A tryptophan on one of the target's strands stands out at this site, with binder side chains gathered around its ring. The target is the bacterial UPF0225 protein GC722_01205, and the design is a 90-residue minibinder.

Target: MPPRPEETDVSPSDSCPCGSGRPFERCCGPVLAGRPAPSAERLMRSRYTAHVLDDRDHLRASWHPSTRPAEVVLEPGVEWLGLTVLGTERGGLLDEDGRVEFRARWRRHGTEGELHEISRFVREGRHWFYLDGLVP

Starting binder: EASVTYDPKRNELRVTFPGSSRPGYRLKERVRISEKVVLDVEITLESPNEVVVRESRDGRPLRETRFREKDGRGTLLPPVLGRLLFFDFR

Backbone model:
């Protein structure tokens, strides 16, 4: 069950907003606090949680500079209804790139929607970065 | 008429549908994201209030956003994991 949306106040022992079934402190919490994500999937989950918690700094820091927008904009009033990771391609310990396929549901001012995305990631050093779209 | 544009400062796709668009209306555009990246964007009205946006590159699907607009007006889709979608219905 996804945690309550719109709050930036999640306790360490709460279930992680990303829906992994793990406590926040053992899932997205450390990554949001600056620890390298152990995989592309874990980075993607942390970015979903950053949207839930309105953590623009994490979204900006985890975005690869080559694709990062000048401003990270979050729409007010969004309720995140859940994240489902459908699969991954690469993105592990021995990989330097990866793809994560997922669905995320949201509601905003009476509008309900679902995003289905295959996100791309690259690892530089110890850190994974979100690319957003395809890198040639 | 209908249009799709990309704002690189906000990493945002902006979509406008004509106010007279009907179920079955389909817009296909190629949108340049950067010097080397072009997305194929297909937007479909699947019911009076249901919109599907499909993004792909070189035949590979990348992202599908589906939403229902309750009063037929355009809405700004929230950014999810990196790209804003903006819609303007009339």
């Amino acid at each position: 069950m996804p945690p309550r949306p719109e709050e930036t106040d999640v306790s360490p022992s709460d279930s992680c907003p990303c829906g992994s079934g793990r406590p926040f402190e053992r899932c997205c919490g450390p990554v949001l606090a600056g620890r390298p994500a152990p995989s592309a999937e874990r980075l993607m989950r942390s970015r979903y949680t950053a949207h839930v918690l309105d953590d623009r700094d994490h979204l900006r820091a985890s975005w690869h500079p080559s694709t990062r927008p000048a401003e990270v904009v979050l729409e007010p009033g969004v309720e995140w209804l859940g994240l489902t990771v459908l699969g991954t391609e690469r993105g592990g310990l021995l990989d330097e790139d990866g793809r994560v396929e997922f669905r995320a549901r949201w509601r905003r001012h009476g509008t309900e929607g679902e995003l289905h995305e295959i996100s791309r990631f690259v690892r530089e050093g110890r850190h994974w970065f979100y690319l957003d779209g395809l890198v040639p | 008429e209908a249009s799709v544009t990309y704002d690189p400062k906000r990493n945002e796709l902006r979509v406008t549908f004509p106010g007279s668009s009907r179920p079955g209306y389909r817009l296909k555009e190629r949108v340049r994201i950067s010097e080397k990246v072009v997305l194929d964007v297909e937007i479909t009205l699947e019911s009076p209030n249901e919109v599907v946006v499909r993004e792909s590159r070189d035949g590979r699907p990348l992202r599908e956003t589906r939403f229902r607009e309750k009063d037929g007006r355009g809405t700004l889709l929230p950014p999810v994991l990196g790209r804003l979608l903006f819609f303007d219905f009339r």

All structures and binding changes here are computed predictions, not measurements.

The binder's sixth strand pairs backbone to backbone with target residues Glu112 to Ile118. The following loop passes that tryptophan, Trp106, and sets binder Leu81 against target Met44, Arg47, Tyr48 and Phe102. Every swap is made in the binder, on the best design so far, which I'll call the baseline.

## Mutant 1

Swapping phenylalanine 67 to proline and proline 79 to phenylalanine makes predicted affinity fall sharply. Binder Phe67 normally rests on target Trp106 and Thr111, while Pro79 only grazes the site. The mutant cannot be placed reliably. Proline may distort the pairing strand, though the bulkier loop could also contribute.

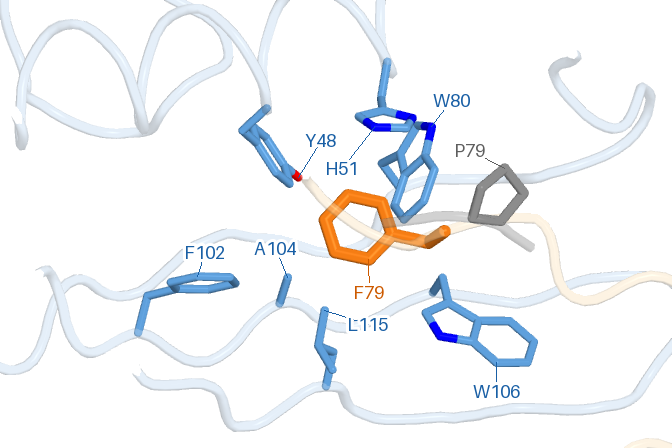
Proline 79 to phenylalanine, old side chain gray and new orange, with target residues including His51 and Trp80 in blue. The close-ups each come from a single predicted structure, whose polar contacts are dashed; a bond that most other predictions lack is treated as absent in the text.

## Mutant 2

Computationally, the binder carrying valine 37 to isoleucine and valine 80 to lysine binds less well than the baseline, and no dependable complex emerges. Binder Val37 only brushes target Leu134, but Val80 nestles against target Trp80 and Leu115. A charge among those greasy groups seems the likelier problem.

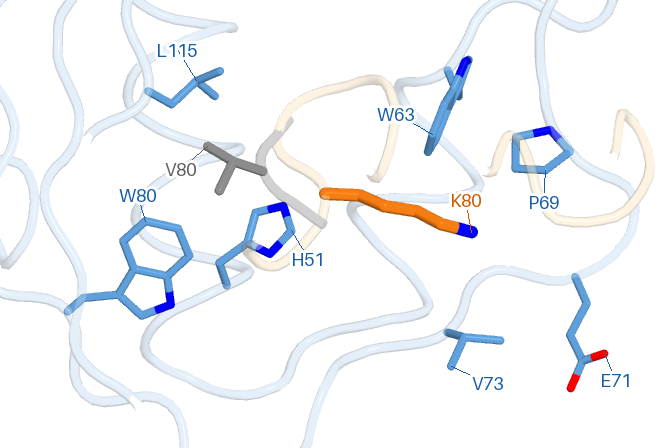
Valine 80 to lysine, with target His51, Trp80 and Leu115.

## Mutant 3

The loop takes glycine 82 to histidine and arginine 83 to histidine, and weaker predicted binding follows. Binder Arg83 had a salt bridge to target Asp132, which a mostly neutral histidine would struggle to replace. There may also be little room at 82, but the new arrangement is too uncertain to tell.

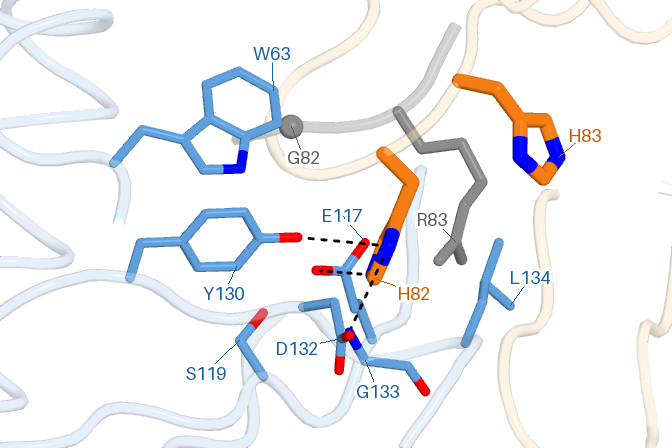
Glycine 82 and arginine 83 to histidine, near target Trp63, Tyr130 and Asp132.

## Mutant 4

Next come threonine 65 to alanine and leucine 77 to alanine: a predicted step back from the baseline, with no clear placement. Binder Thr65 hardly meets the target, whereas Leu77 lies on target Trp106. Alanine is probably too short to cover that ring.

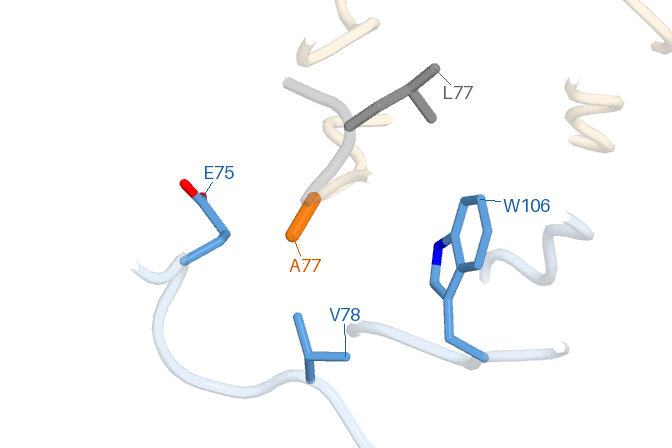
Leucine 77 to alanine, beside target Glu75, Val78 and Trp106.

## Mutant 5

With glutamate 64 to arginine and leucine 76 to histidine, the modelled hold on the target tightens. Binder Arg64 keeps the backbone bond to target His116 and adds further hydrogen bonding to it. Binder His76 sits against target Glu75 as leucine did, perhaps as a more suitable polar neighbour. Either swap could be responsible, and both carry forward, although binder Arg68 loses its backbone bond to target Glu112.

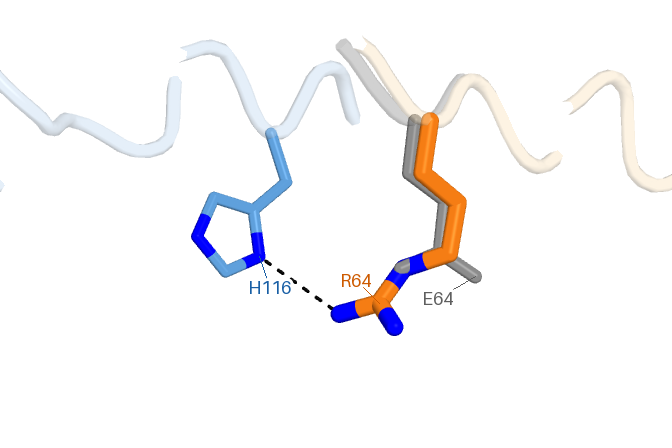
Glutamate 64 to arginine, beside target His116.

## Mutant 6

Through proline 61 to serine and leucine 62 to tyrosine, expected affinity drops steeply. Both sit where the paired strand begins, with binder Leu62 bonded through its backbone to target Ile118. The mutant has no trustworthy fit. Tyrosine may crowd this corner, or losing proline may loosen it.

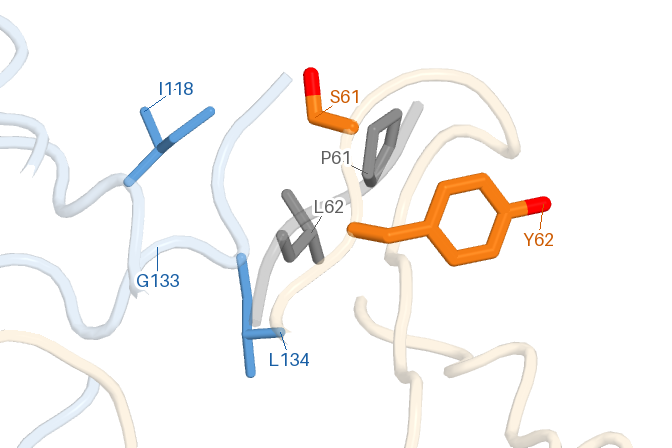
Leucine 62 to tyrosine and proline 61 to serine, overlaid on the earlier pose near target Ile118, Gly133 and Leu134.

## Mutant 7

In the calculation, arginine 66 to phenylalanine with histidine 76 to leucine compares very poorly with the baseline, and the binding geometry is unresolved. Binder Arg66 pairs with the backbone of target Glu114. Leucine 76 already sat against target Glu75 in the starting design, so suspicion leans toward position 66, though a backbone contact doesn't explain a side-chain preference.

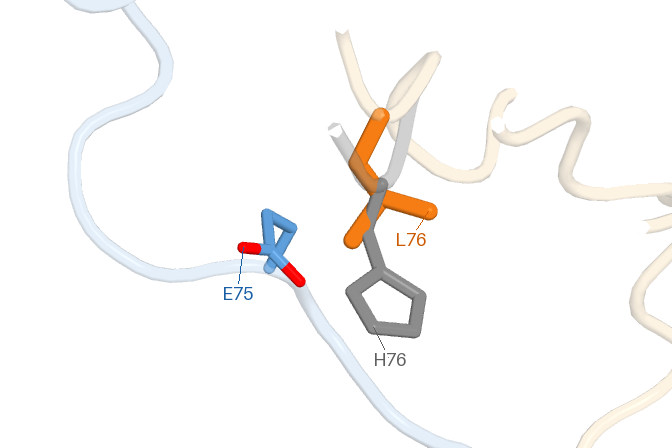
Histidine 76 to leucine, next to target Glu75.

## Mutant 8

The swaps are valine 37 to phenylalanine and arginine 60 to phenylalanine, and predicted binding suffers. On the binder's fourth strand, Phe37 gains packing against target Leu134 and Val135. Binder Phe60 removes a like-charge approach to target Arg99 and finds no lasting partner. Both look helpful, so the contacts don't explain the loss.

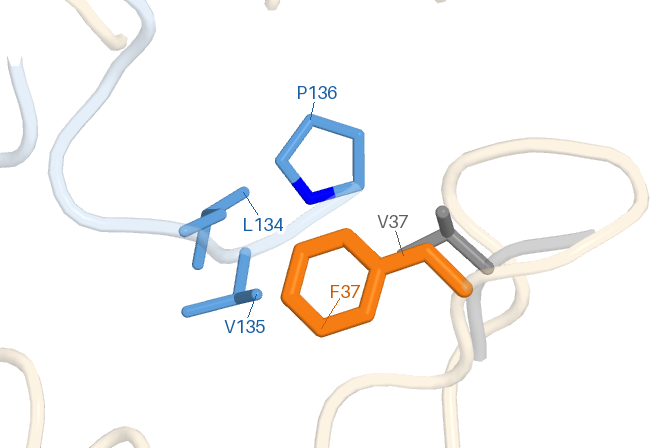
Valine 37 to phenylalanine, with target Leu134, Val135 and Pro136.

## Mutant 9

Arginine 63 to alanine plus proline 78 to leucine: a large computed regression, without a credible complex. Binder Arg63 had lain along target Leu115 and Glu117, forming a salt bridge with the latter. Binder Pro78 fitted against target Val78, Trp80 and Trp106. Proline suits aromatic faces and stiffens loops, so either loss could matter.

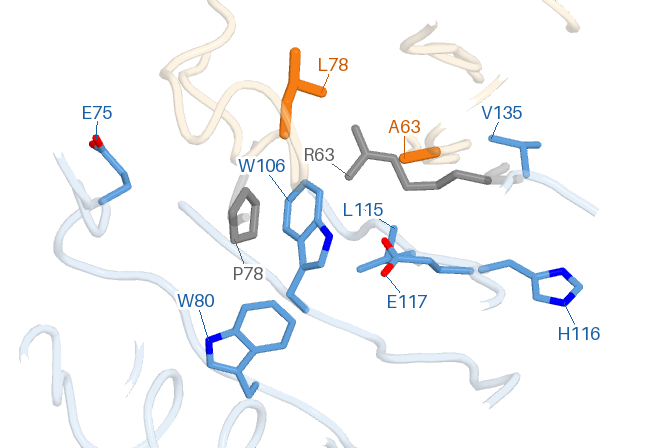
Arginine 63 to alanine and proline 78 to leucine, with target Trp80, Trp106, Leu115 and Glu117.

## Mutant 10

With leucine 62 to aspartate and leucine 81 to arginine, the predicted grip loosens greatly, and the binder's position becomes uncertain. Its Leu81 had occupied the pocket of target Met44, Arg47, Phe102 and Tyr130, where arginine would plausibly be cramped and repelled by Arg47. Aspartate, a poor strand former, may also disturb the pairing with target Ile118.

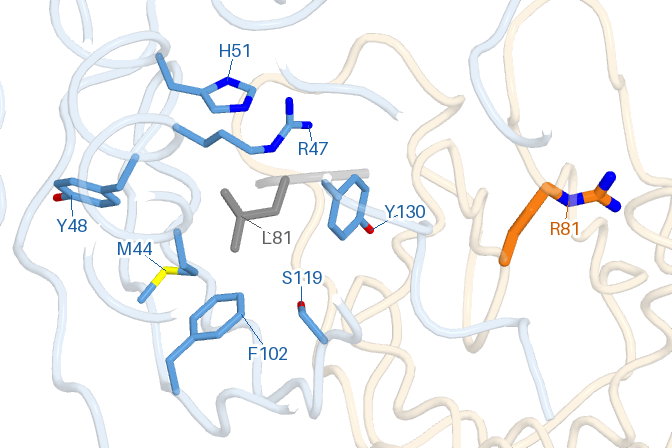
Leucine 81 to arginine, overlaid on the earlier pose among target Met44, Arg47, Phe102 and Tyr130.

## Mutant 11

Changing leucine 62 to valine and histidine 76 to alanine lowers modelled affinity. Binder Val62 meets target Gly133 and Leu134 but lacks the backbone bond to Ile118, and binder Ala76 no longer reaches target Glu75. Hydrogen bonds return at the strand's other end, to target Thr111 and Glu112, apparently without making up the difference.

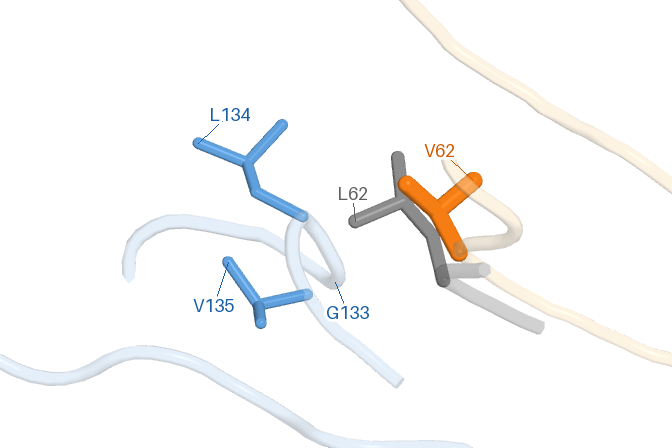
Leucine 62 to valine, by target Gly133, Leu134 and Val135.

## Mutant 12

Computationally, the mutant with arginine 64 to methionine and leucine 77 to phenylalanine binds more weakly than the baseline. Binder Met64 leans on target His116 and keeps the backbone pairing, but loses arginine's extra hydrogen bond. Binder Phe77 still covers target Trp106. The missing polar contact is a reasonable suspect, though the larger ring may also fit less well.

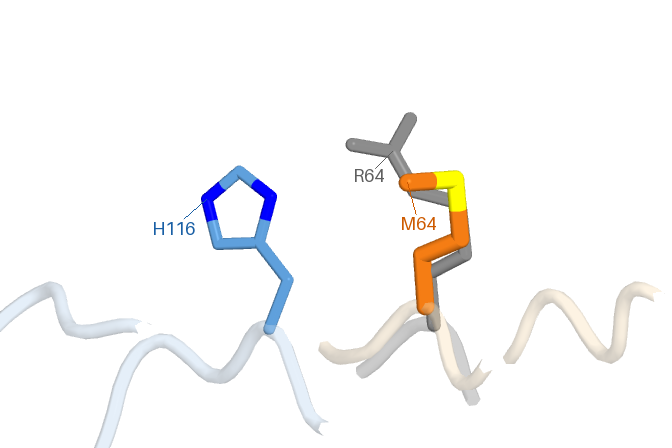
Arginine 64 to methionine, alongside target His116.

## Mutant 13

The binder receives phenylalanine 67 to lysine and arginine 83 to threonine, and predicted binding is badly impaired. One swap takes an aromatic partner from target Trp106, and the other removes the charge paired with target Asp132. With no reliable structure for the mutant, the two effects can't be told apart.

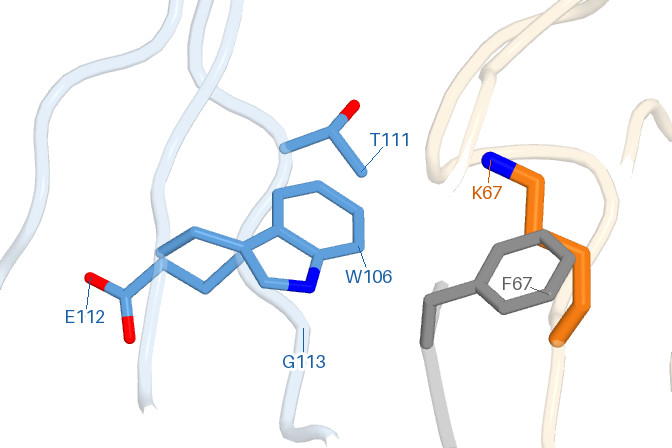
Phenylalanine 67 to lysine, near target Trp106 and Thr111.

## Mutant 14

Next come arginine 57 to lysine and leucine 81 to asparagine: a predicted improvement on the baseline. Binder Leu81 had offered the pocket nonpolar bulk, hydrogen bonding only through its backbone. Asn81 bonds to target Arg47 and Ser119 while staying against Tyr130, which suggests that a small neutral amide suits the pocket's polar side.

Binder position 57 also shifts from target Pro136 to Leu134, so the credit can't be assigned. Elsewhere, binder Arg68 regains its backbone bond to target Glu112, and binder Arg63 loses its salt bridge. Both swaps join the baseline.

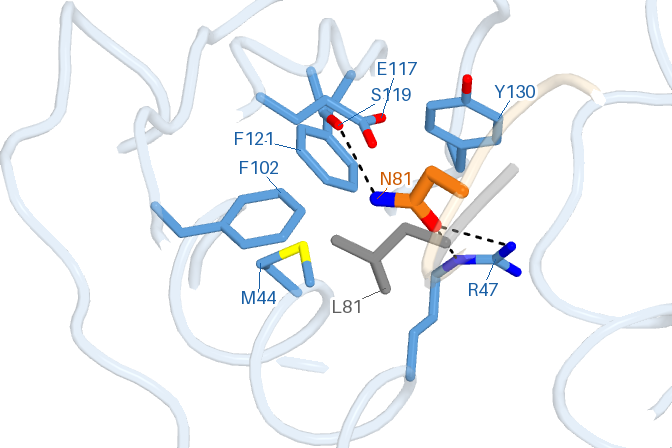
Leucine 81 to asparagine, among target Arg47, Ser119 and Tyr130.

## Mutant 15

With threonine 16 to serine and leucine 45 to glutamine, the computed hold strengthens. These positions, on the binder's second and fourth strands, have no persistent contact with the target before or after. Binder Val80 newly meets target Tyr48, possibly through a small shift in the fold, but there is no direct explanation. Both swaps are kept.

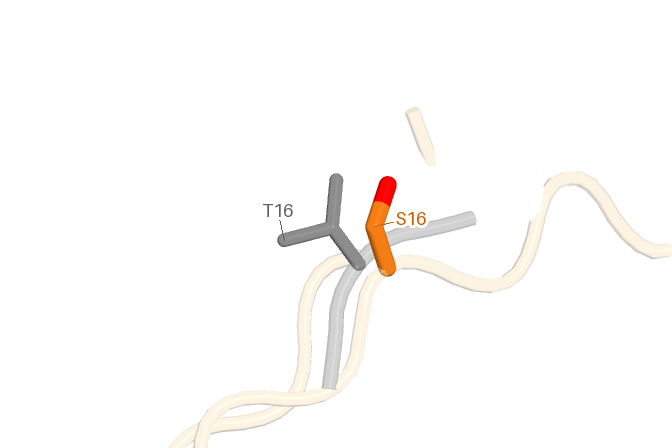
Threonine 16 to serine, with no target residue near enough to draw.

## Mutant 16

Swapping arginine 64 to serine and phenylalanine 67 to isoleucine reduces expected affinity. Binder Ser64 retains only the backbone bond to target His116. Binder Ile67 loses target Trp106 and merely skims Thr111 and Glu112. Both replacements seem to lack the necessary reach.

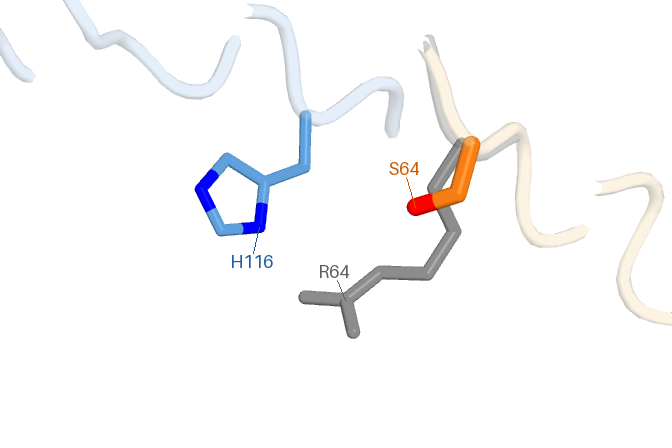
Arginine 64 to serine, opposite target His116.

## Mutant 17

As modelled, the binder carrying asparagine 11 to isoleucine and arginine 63 to serine binds far less well than the baseline, with no convincing placement. Binder Asn11 had rested on target Pro69, and binder Arg63 on target Glu117. That salt bridge is already absent from the baseline, so any cost at 63 may reflect lost packing or looser charge attraction.

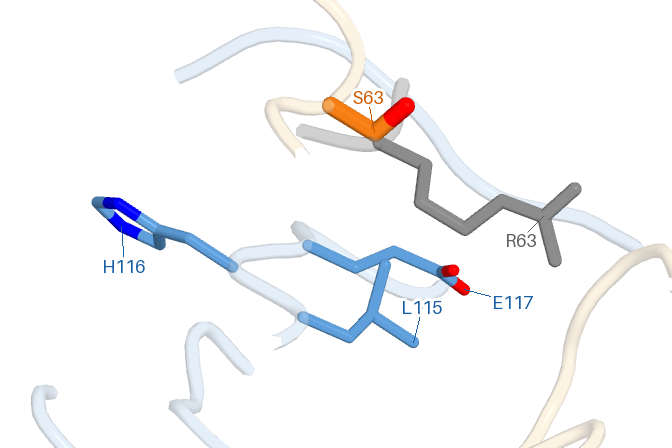
Arginine 63 to serine, with target Leu115, His116 and Glu117.

## Mutant 18

With arginine 63 to asparagine and arginine 64 to threonine, the predicted hold slackens severely. Binder Asn63 scarcely reaches target Glu117, and binder Thr64 keeps just the backbone bond to target His116. Farther away, binder Arg83 loses its salt bridge to target Asp132, hinting that the disturbance spreads beyond the strand.

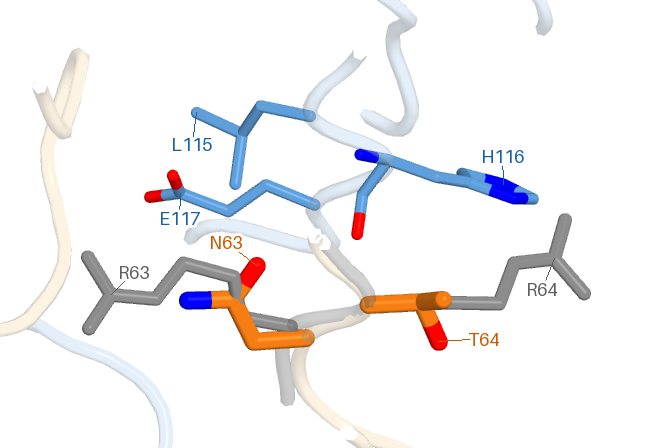
Arginine 63 to asparagine and arginine 64 to threonine, along target Leu115, His116 and Glu117.

## What this target wants

The best design is mutant 15, predicted to bind far better than the start. It carries glutamate 64 to arginine, leucine 76 to histidine, arginine 57 to lysine, leucine 81 to asparagine, threonine 16 to serine and leucine 45 to glutamine.

Final binder: EASVTYDPKRNELRVSFPGSSRPGYRLKERVRISEKVVLDVEITQESPNEVVVRESKDGRPLRRTRFREKDGRGTHLPPVNGRLLFFDFR

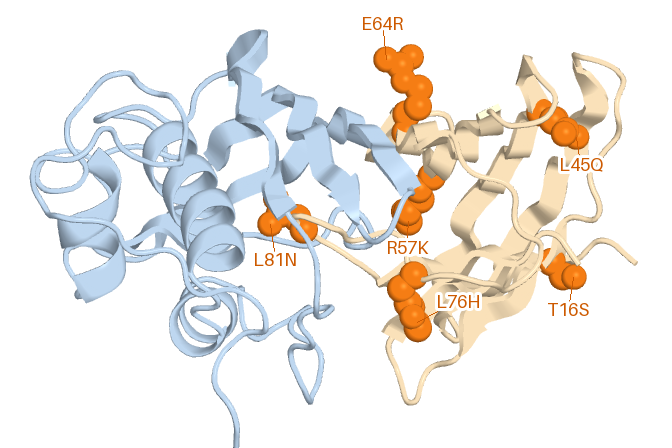
The final complex, target pale blue and binder pale orange, with side chains that differ from the start as orange spheres.

Because the swaps come in pairs, preferences at single positions are inferences. The predictions favor a binder strand paired with target Glu112 to Ile118, with leucine at 62 and long arginines at 63 and 64 to reach target Glu117 and His116. Around target Trp80 and Trp106, they favor the binder's aromatic Phe67 and nonpolar Leu77, Pro78 and Val80. The loop's other partners are polar: binder His76 by target Glu75, binder Asn81 by target Arg47 and Ser119, and binder Arg83 by target Asp132.

The predictions argue against shortening binder positions 63, 64 or 77, giving up the aromatic ring at 67 or the charge at 83, and putting a positive side chain at 80 or 81. Extra hydrophobic bulk is no shortcut either, since every mutant that introduces an aromatic phenylalanine or tyrosine is predicted to bind less well.